Mutating a nanobody against sulfurtransferase TusA

The target is sulfurtransferase TusA from Moraxellaceae.

Target sequence: MSQNTEQADKQTYEQTPNHTLDTKGLICPEPVMLLHKTIRKAAGGECIEVLATDPATTRDIPNFCRHLGHTLSLEQTLEDGSYRYLIIKKN

Starting nanobody, numbered sequentially along the chain: QVQLVESGGGSVQPGESLRLSCQASGRVSNLALMAWYRQAPGKQRELVARIFIGGSIKYGDSAWGRFTISRDNTRNTVYLQMTSLNVEDTAVYYCNGEEFDFGEEFEYYEYWGRGTQVTVSS

All structures and binding effects here are model predictions, so experiments might show something different.

1. Is the A32G+E99N variant predicted to outperform the starting design? Result: No, they perform alike. In CDR1, A32 rests against target M33, whereas glycine only grazes target P29 and M33. Position 99 in CDR3 hardly reaches M33 as either residue. Neither the methyl group nor the charge seems essential, and the starting design remains the parent, the best design so far.

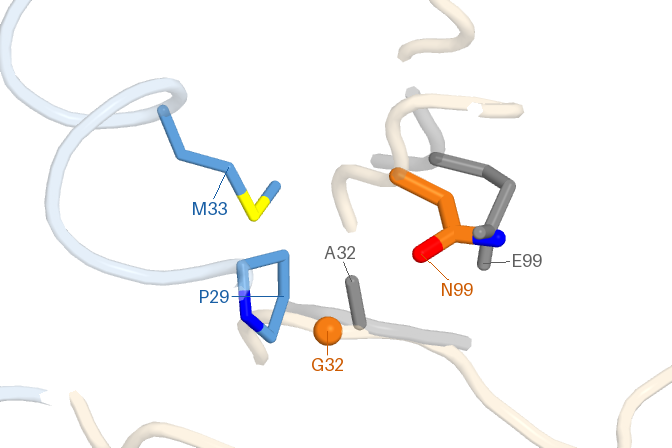
A32G+E99N near target P29 and M33, with old side chains gray, new ones orange and target residues blue. Only one of the repeated predictions is pictured each time, with dashes for its possible hydrogen bonds; the description keeps to bonds found in a majority of the models.

2. Would the F100L+F106L variant bind better or worse than the parent? Result: Neither; predicted binding is about the same. In CDR3, L100 keeps the phenylalanine's contacts with target V32, M33 and H36 but loses F64, and L106 still meets target F64, H67 and L68. Binder F102 leaves target P29. Leucine apparently covers this largely nonpolar helical surface adequately. The parent stays.

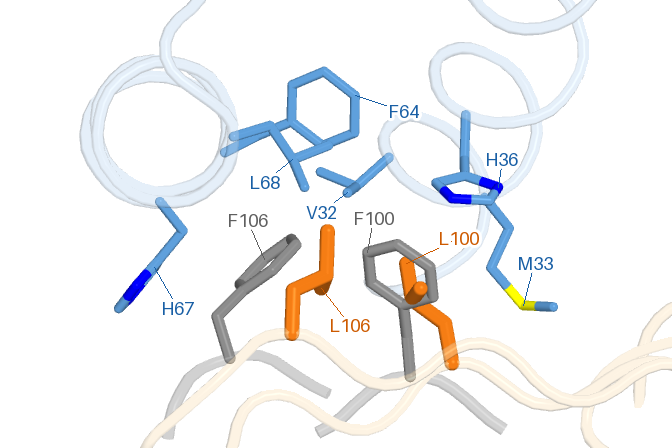
F100L+F106L with target V32, M33, H36, F64, H67 and L68.

3. How does the G54R+S56D variant bind compared with the parent? Result: It is predicted to bind more tightly. In CDR2, G54 only brushes target E30, while arginine lies along target I27 and hydrogen-bonds to the backbone of C28. Position 56 trades a hydrogen bond to target E30 for contact with L26, and binder Y37 gains a hydrogen bond to target K37. Reaching the target loop plausibly helps, though the mutations are not separated here. This variant becomes the parent.

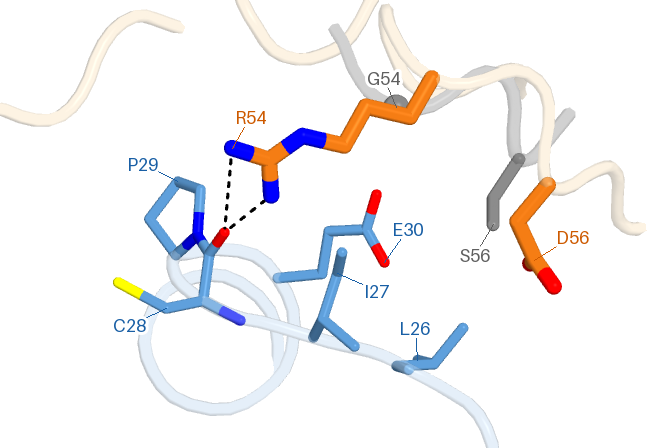
G54R+S56D with target L26, I27, C28, P29 and E30.

4. Is binding impaired by D56S+F102D? Result: Yes, it is predicted to be impaired. Serine at 56 almost loses touch with target L26. In CDR3, F102 lies against target D60 in the parent, but aspartate finds no stable partner, perhaps because the acids repel. A new salt bridge from binder E110 to target K37 does not compensate. Either mutation could be responsible, and neither is kept.

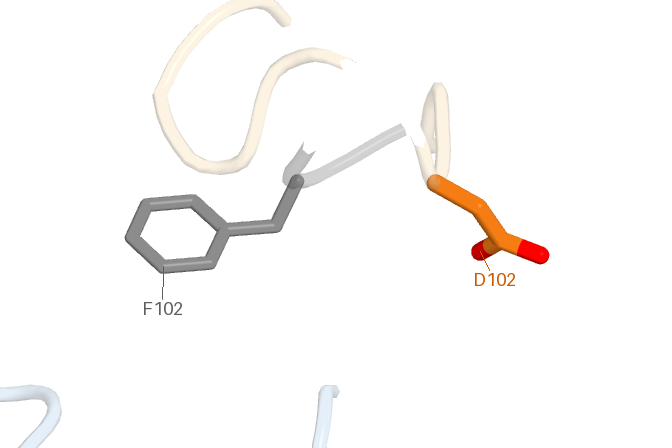
F102D, with the old binder laid onto the new pose and no target residue close enough to draw.

5. Does the R50H variant bind more tightly or more loosely than the parent? Result: Neither; it is expected to bind about as well. R50 in CDR2 skims target L34, while histidine contacts target K37. Binder E98 gains a salt bridge to target R40, but binder D56 comes close to the like-charged target E30 and binder F106 leaves target L68. These changes may cancel, and the parent stays.

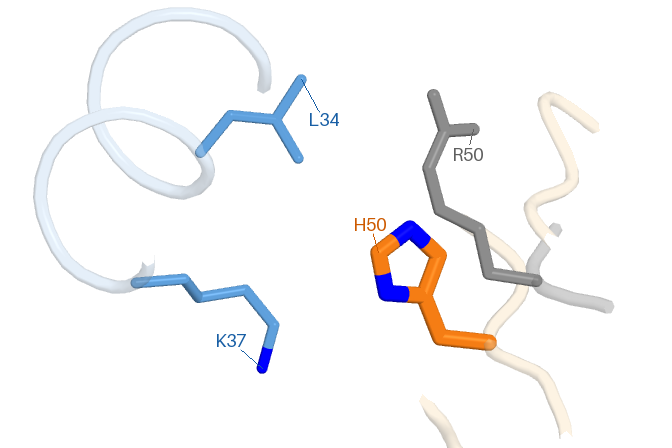
R50H with target L34 and K37.

6. Is the F52Y variant predicted to outperform the parent? Result: No, it underperforms by a wide margin. F52 in CDR2 sits against target E30, M33 and L34. With tyrosine, the complex cannot be placed reliably, so there are no new contacts to interpret. The added hydroxyl may be hard to accommodate in a snug, mostly nonpolar site. F52 is retained.

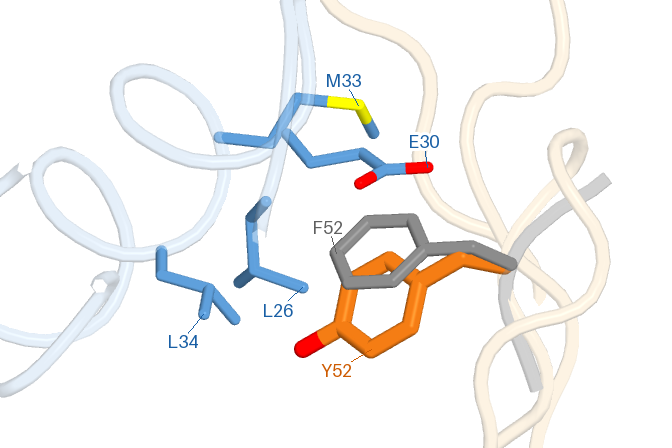
F52Y, with the variant laid onto the earlier pose beside target L26, E30, M33 and L34.

7. Would the F52L variant bind better or worse than the parent? Result: Worse, according to the prediction. Leucine keeps target E30 and L34 and reaches L26, but gives up M33. Elsewhere, binder L33 gains target K37 and binder F106 loses target L68. Hydrophobicity alone seems insufficient: the broad phenyl ring probably fills the site better. The parent stays.

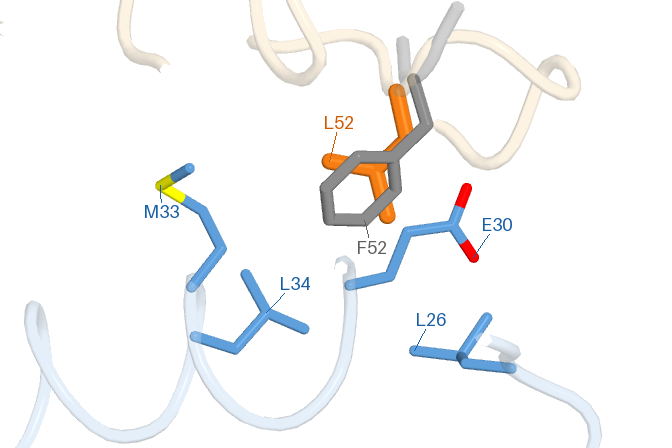
F52L with target L26, E30, M33 and L34.

8. How does the E98D variant bind compared with the parent? Result: Its predicted binding is tighter. The shorter CDR3 acid keeps the salt bridge to target K37 without otherwise leaning on it, and binder N96 replaces binder Y37 as that lysine's hydrogen-bond partner. Binder F102 and F106 reach target C28 and N63, respectively, although F106 loses target L68 and binder Y108 loses its hydrogen bond to target R40. Aspartate may hold the lysine in a better position. E98D is carried forward.

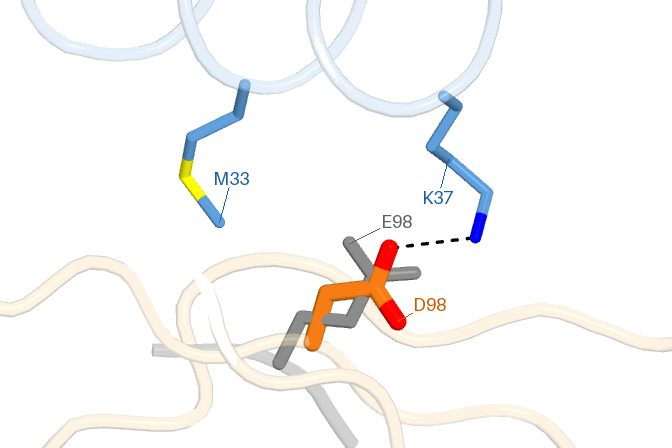
E98D with target M33 and K37.

9. Is binding impaired by F52L+Y108M? Result: Yes, the predicted impairment is severe. L52 again loses target M33. In CDR3, Y108 hydrogen-bonds to the target M33 backbone and contacts M33, H36 and R40; methionine instead lies against K37 and R40, with a backbone hydrogen bond to R40. Binder R54, N96 and E110 lose their polar links to target E30, K37 and R40, respectively. F52L is unfavorable alone, so the share due to Y108M is uncertain. Both are discarded.

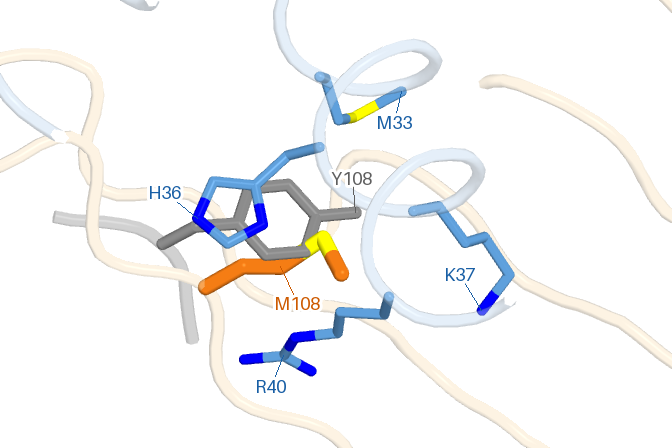
Y108M with target M33, H36, K37 and R40.

10. Does the R50K+F52Y variant bind more tightly or more loosely than the parent? Result: Much more loosely, the model predicts. The pose shifts. K50 forms a salt bridge to target E30, where arginine only skimmed L26 and L34. Y52 hydrogen-bonds to E30 and meets target I27, abandoning M33 and L34, while binder R54 loses both I27 and E30. New polar bonds apparently cannot replace the original fit, consistent with F52Y alone. The parent stays.

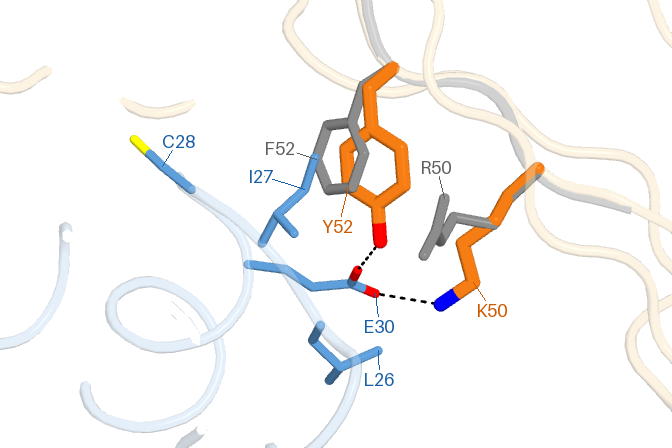
R50K+F52Y with target L26, I27, C28 and E30, the old binder laid onto the new pose.

11. Is the R54M+D56T variant predicted to outperform the parent? Result: No, it falls far short. In this parent, R54 hydrogen-bonds to the target G25 backbone, lies against I27 and forms a salt bridge with E30. Methionine, long but uncharged, holds none of these. T56 exchanges target L26 for a hydrogen bond to E30. Losing the arginine is a likely cause, though it is not isolated. Neither mutation is kept.

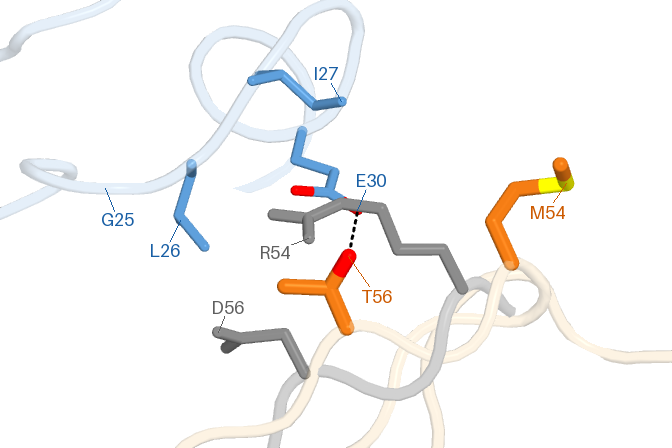
R54M+D56T with target G25, L26, I27 and E30.

12. Would the R50L variant bind better or worse than the parent? Result: Better, by prediction. Leucine settles against target L34, which arginine hardly reached, and binder F52 gains target L26. The gain comes despite binder D56 nearing the like-charged target E30 and CDR3 losing target C28, V32 and N63. Since histidine brings no benefit here, a nonpolar partner for L34 probably matters more than simply removing the charge. This is the new parent.

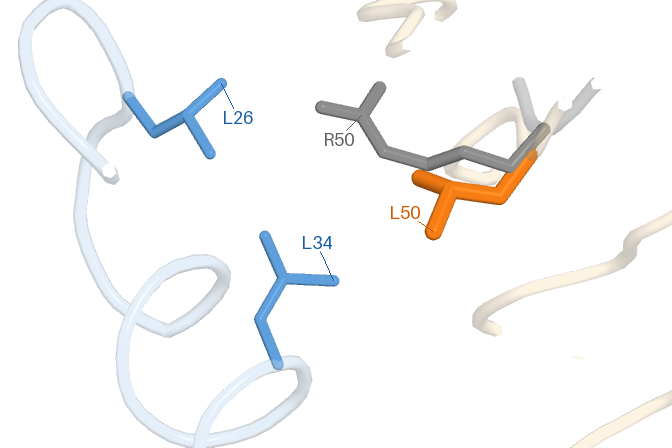
R50L with target L26 and L34.

13. How does the F52N variant bind compared with the parent? Result: It is predicted to bind far more weakly. F52 now spans target L26, E30, M33 and L34, whereas the asparagine variant yields no trustworthy binding mode. A small polar amide presumably leaves this patch poorly covered. F52 stays.

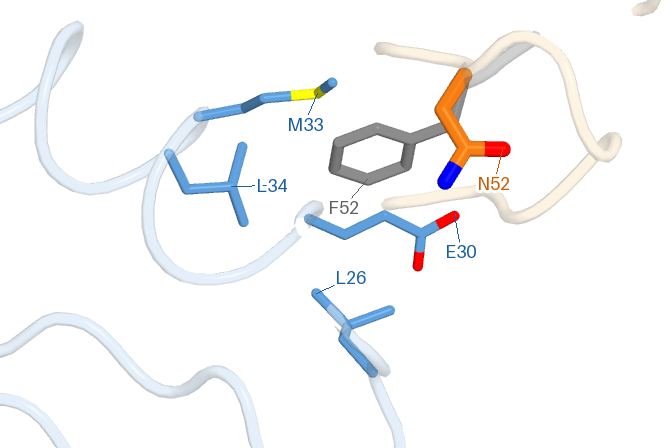
F52N, with the variant laid onto the earlier pose beside target L26, E30, M33 and L34.

14. Is binding impaired by Y108V? Result: No, predicted binding is preserved. Tyrosine contacts target H36 and R40, and the smaller valine keeps only H36. Binder D98 picks up a salt bridge to R40, which may offset the loss. The ring seems dispensable here, but with no gain the parent is unchanged.

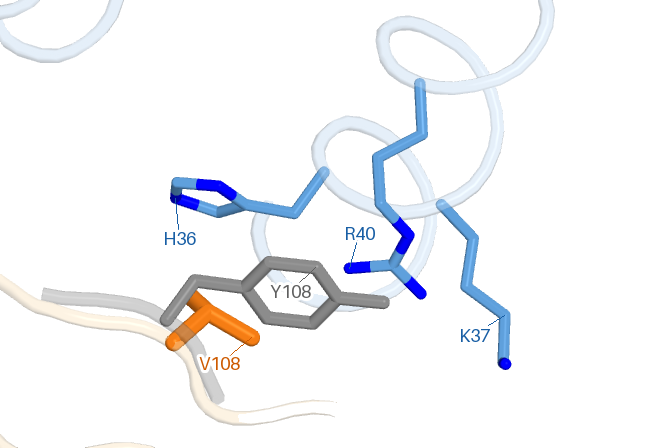
Y108V with target H36, K37 and R40.

15. Does the L50F+F102W variant bind more tightly or more loosely than the parent? Result: Neither; the prediction is about level. F50 keeps target L34 and adds K37, while W102 keeps target M33 and swaps P29 for V32. Binder L33 loses target K37, and binder F106 loses target F64 and H67. The larger side chains seem to redistribute contact without improving the fit. The parent stays.

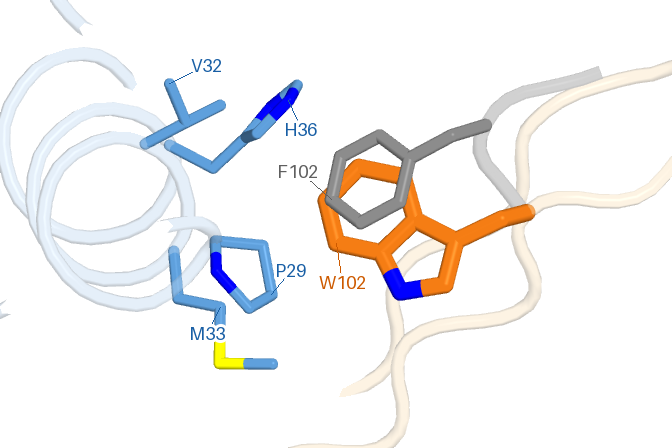
F102W with target P29, V32, M33 and H36.

16. Is the L50Y+R54Y variant predicted to outperform the parent? Result: No, it does far worse. Y50 touches target L34 and K37, much as phenylalanine does, but Y54 loses the arginine's contact with target I27 and finds no lasting replacement. CDR3 also loses contacts with target H36 and F64 and a salt bridge to R40. Position 54 is the likelier cause, although the hydroxyl at 50 may contribute. Both mutations are dropped.

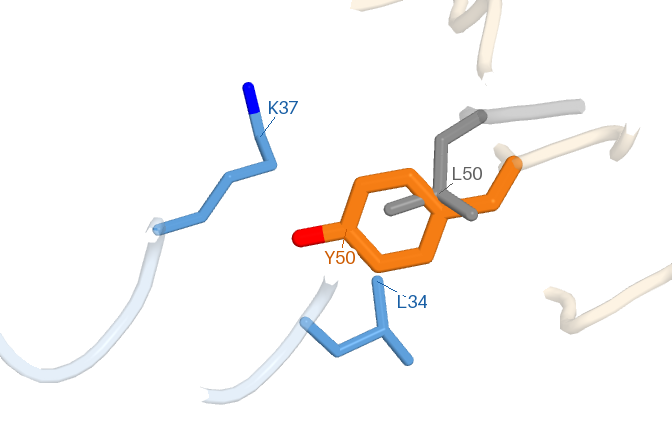
L50Y with target L34 and K37.

17. Would the F100A+F106Y variant bind better or worse than the parent? Result: It is expected to bind better. A100 keeps target M33 but releases H36. Y106 hydrogen-bonds to that histidine and still contacts target F64 and H67, though not L68. Binder L33 and Y108 gain target M33, and binder F102 gains target V32. Alanine may make room for its neighbors while the hydroxyl secures H36, but neither mutation is tested alone. Both pass into the new parent.

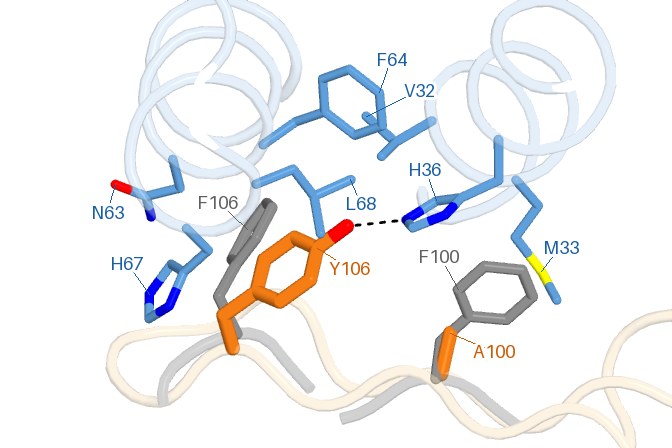
F100A+F106Y with target V32, M33, H36, N63, F64, H67 and L68, the old binder laid onto the new pose.

18. How does the R54D variant bind compared with the parent? Result: Its predicted binding is much weaker. The nanobody adopts a different pose, in which D54 forms a salt bridge to target K37 and the arginine's contact with target I27 is gone. A short acid probably cannot reach the loop and is unwelcome near target E30. This single mutation shows the importance of R54, which is retained.

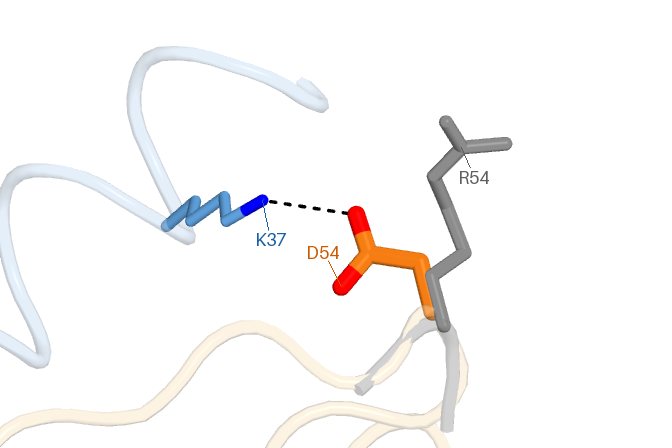
R54D with target K37, the old binder laid onto the new pose.

19. Is binding impaired by E110D? Result: No, it is preserved in the prediction. The shorter CDR3 acid loses some close contact with target R40 but keeps the salt bridge, suggesting that charge matters more than length here. The parent keeps E110.

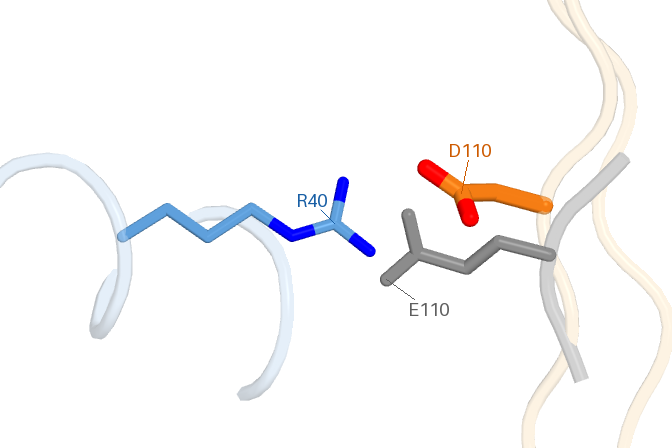
E110D with target R40.

The best design is the variant from trial 17, carrying R50L+G54R+S56D+E98D+F100A+F106Y. It is predicted to bind far better than the starting nanobody, and its interface is modelled with confidence.

Final sequence: QVQLVESGGGSVQPGESLRLSCQASGRVSNLALMAWYRQAPGKQRELVALIFIRGDIKYGDSAWGRFTISRDNTRNTVYLQMTSLNVEDTAVYYCNGDEADFGEEYEYYEYWGRGTQVTVSS

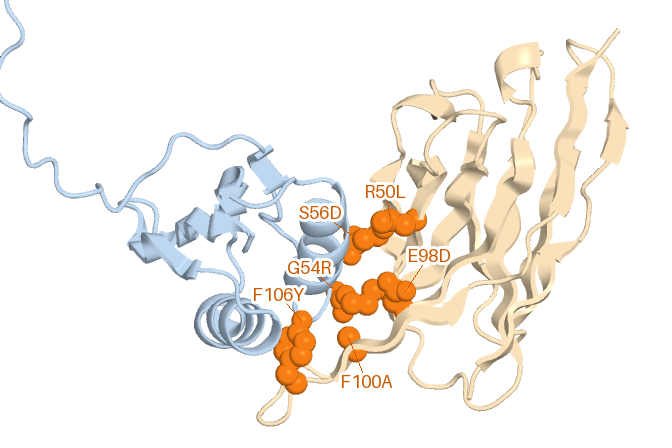
The whole final complex, with the target pale blue, the binder pale orange and side chains that differ from the start as orange spheres.

Against TusA, the predictions favor a CDR2 that covers the nonpolar patch at target M33 and L34 and reaches the nearby loop. Binder position 52 needs phenylalanine above the other residues tried, and position 54 favors a long, positively charged arginine beside target I27. At binder position 50, leucine supplies a nonpolar partner for target L34.

In CDR3, the predictions favor acids facing the target's basic residues: aspartate at 98 for K37, and either acid at 110 for R40. Alanine at 100 paired with tyrosine at 106 suits target M33, H36, F64 and H67. An aromatic residue at 102 covers target V32 and M33, while position 108 tolerates the smaller valine.

The predictions argue against tyrosine, asparagine or leucine at binder position 52, against replacing R54, especially with an acid, and more tentatively against an acid at 102. New salt bridges that come with a displaced pose are also best avoided, since they do not make up for the lost fit around target I27, M33 and L34.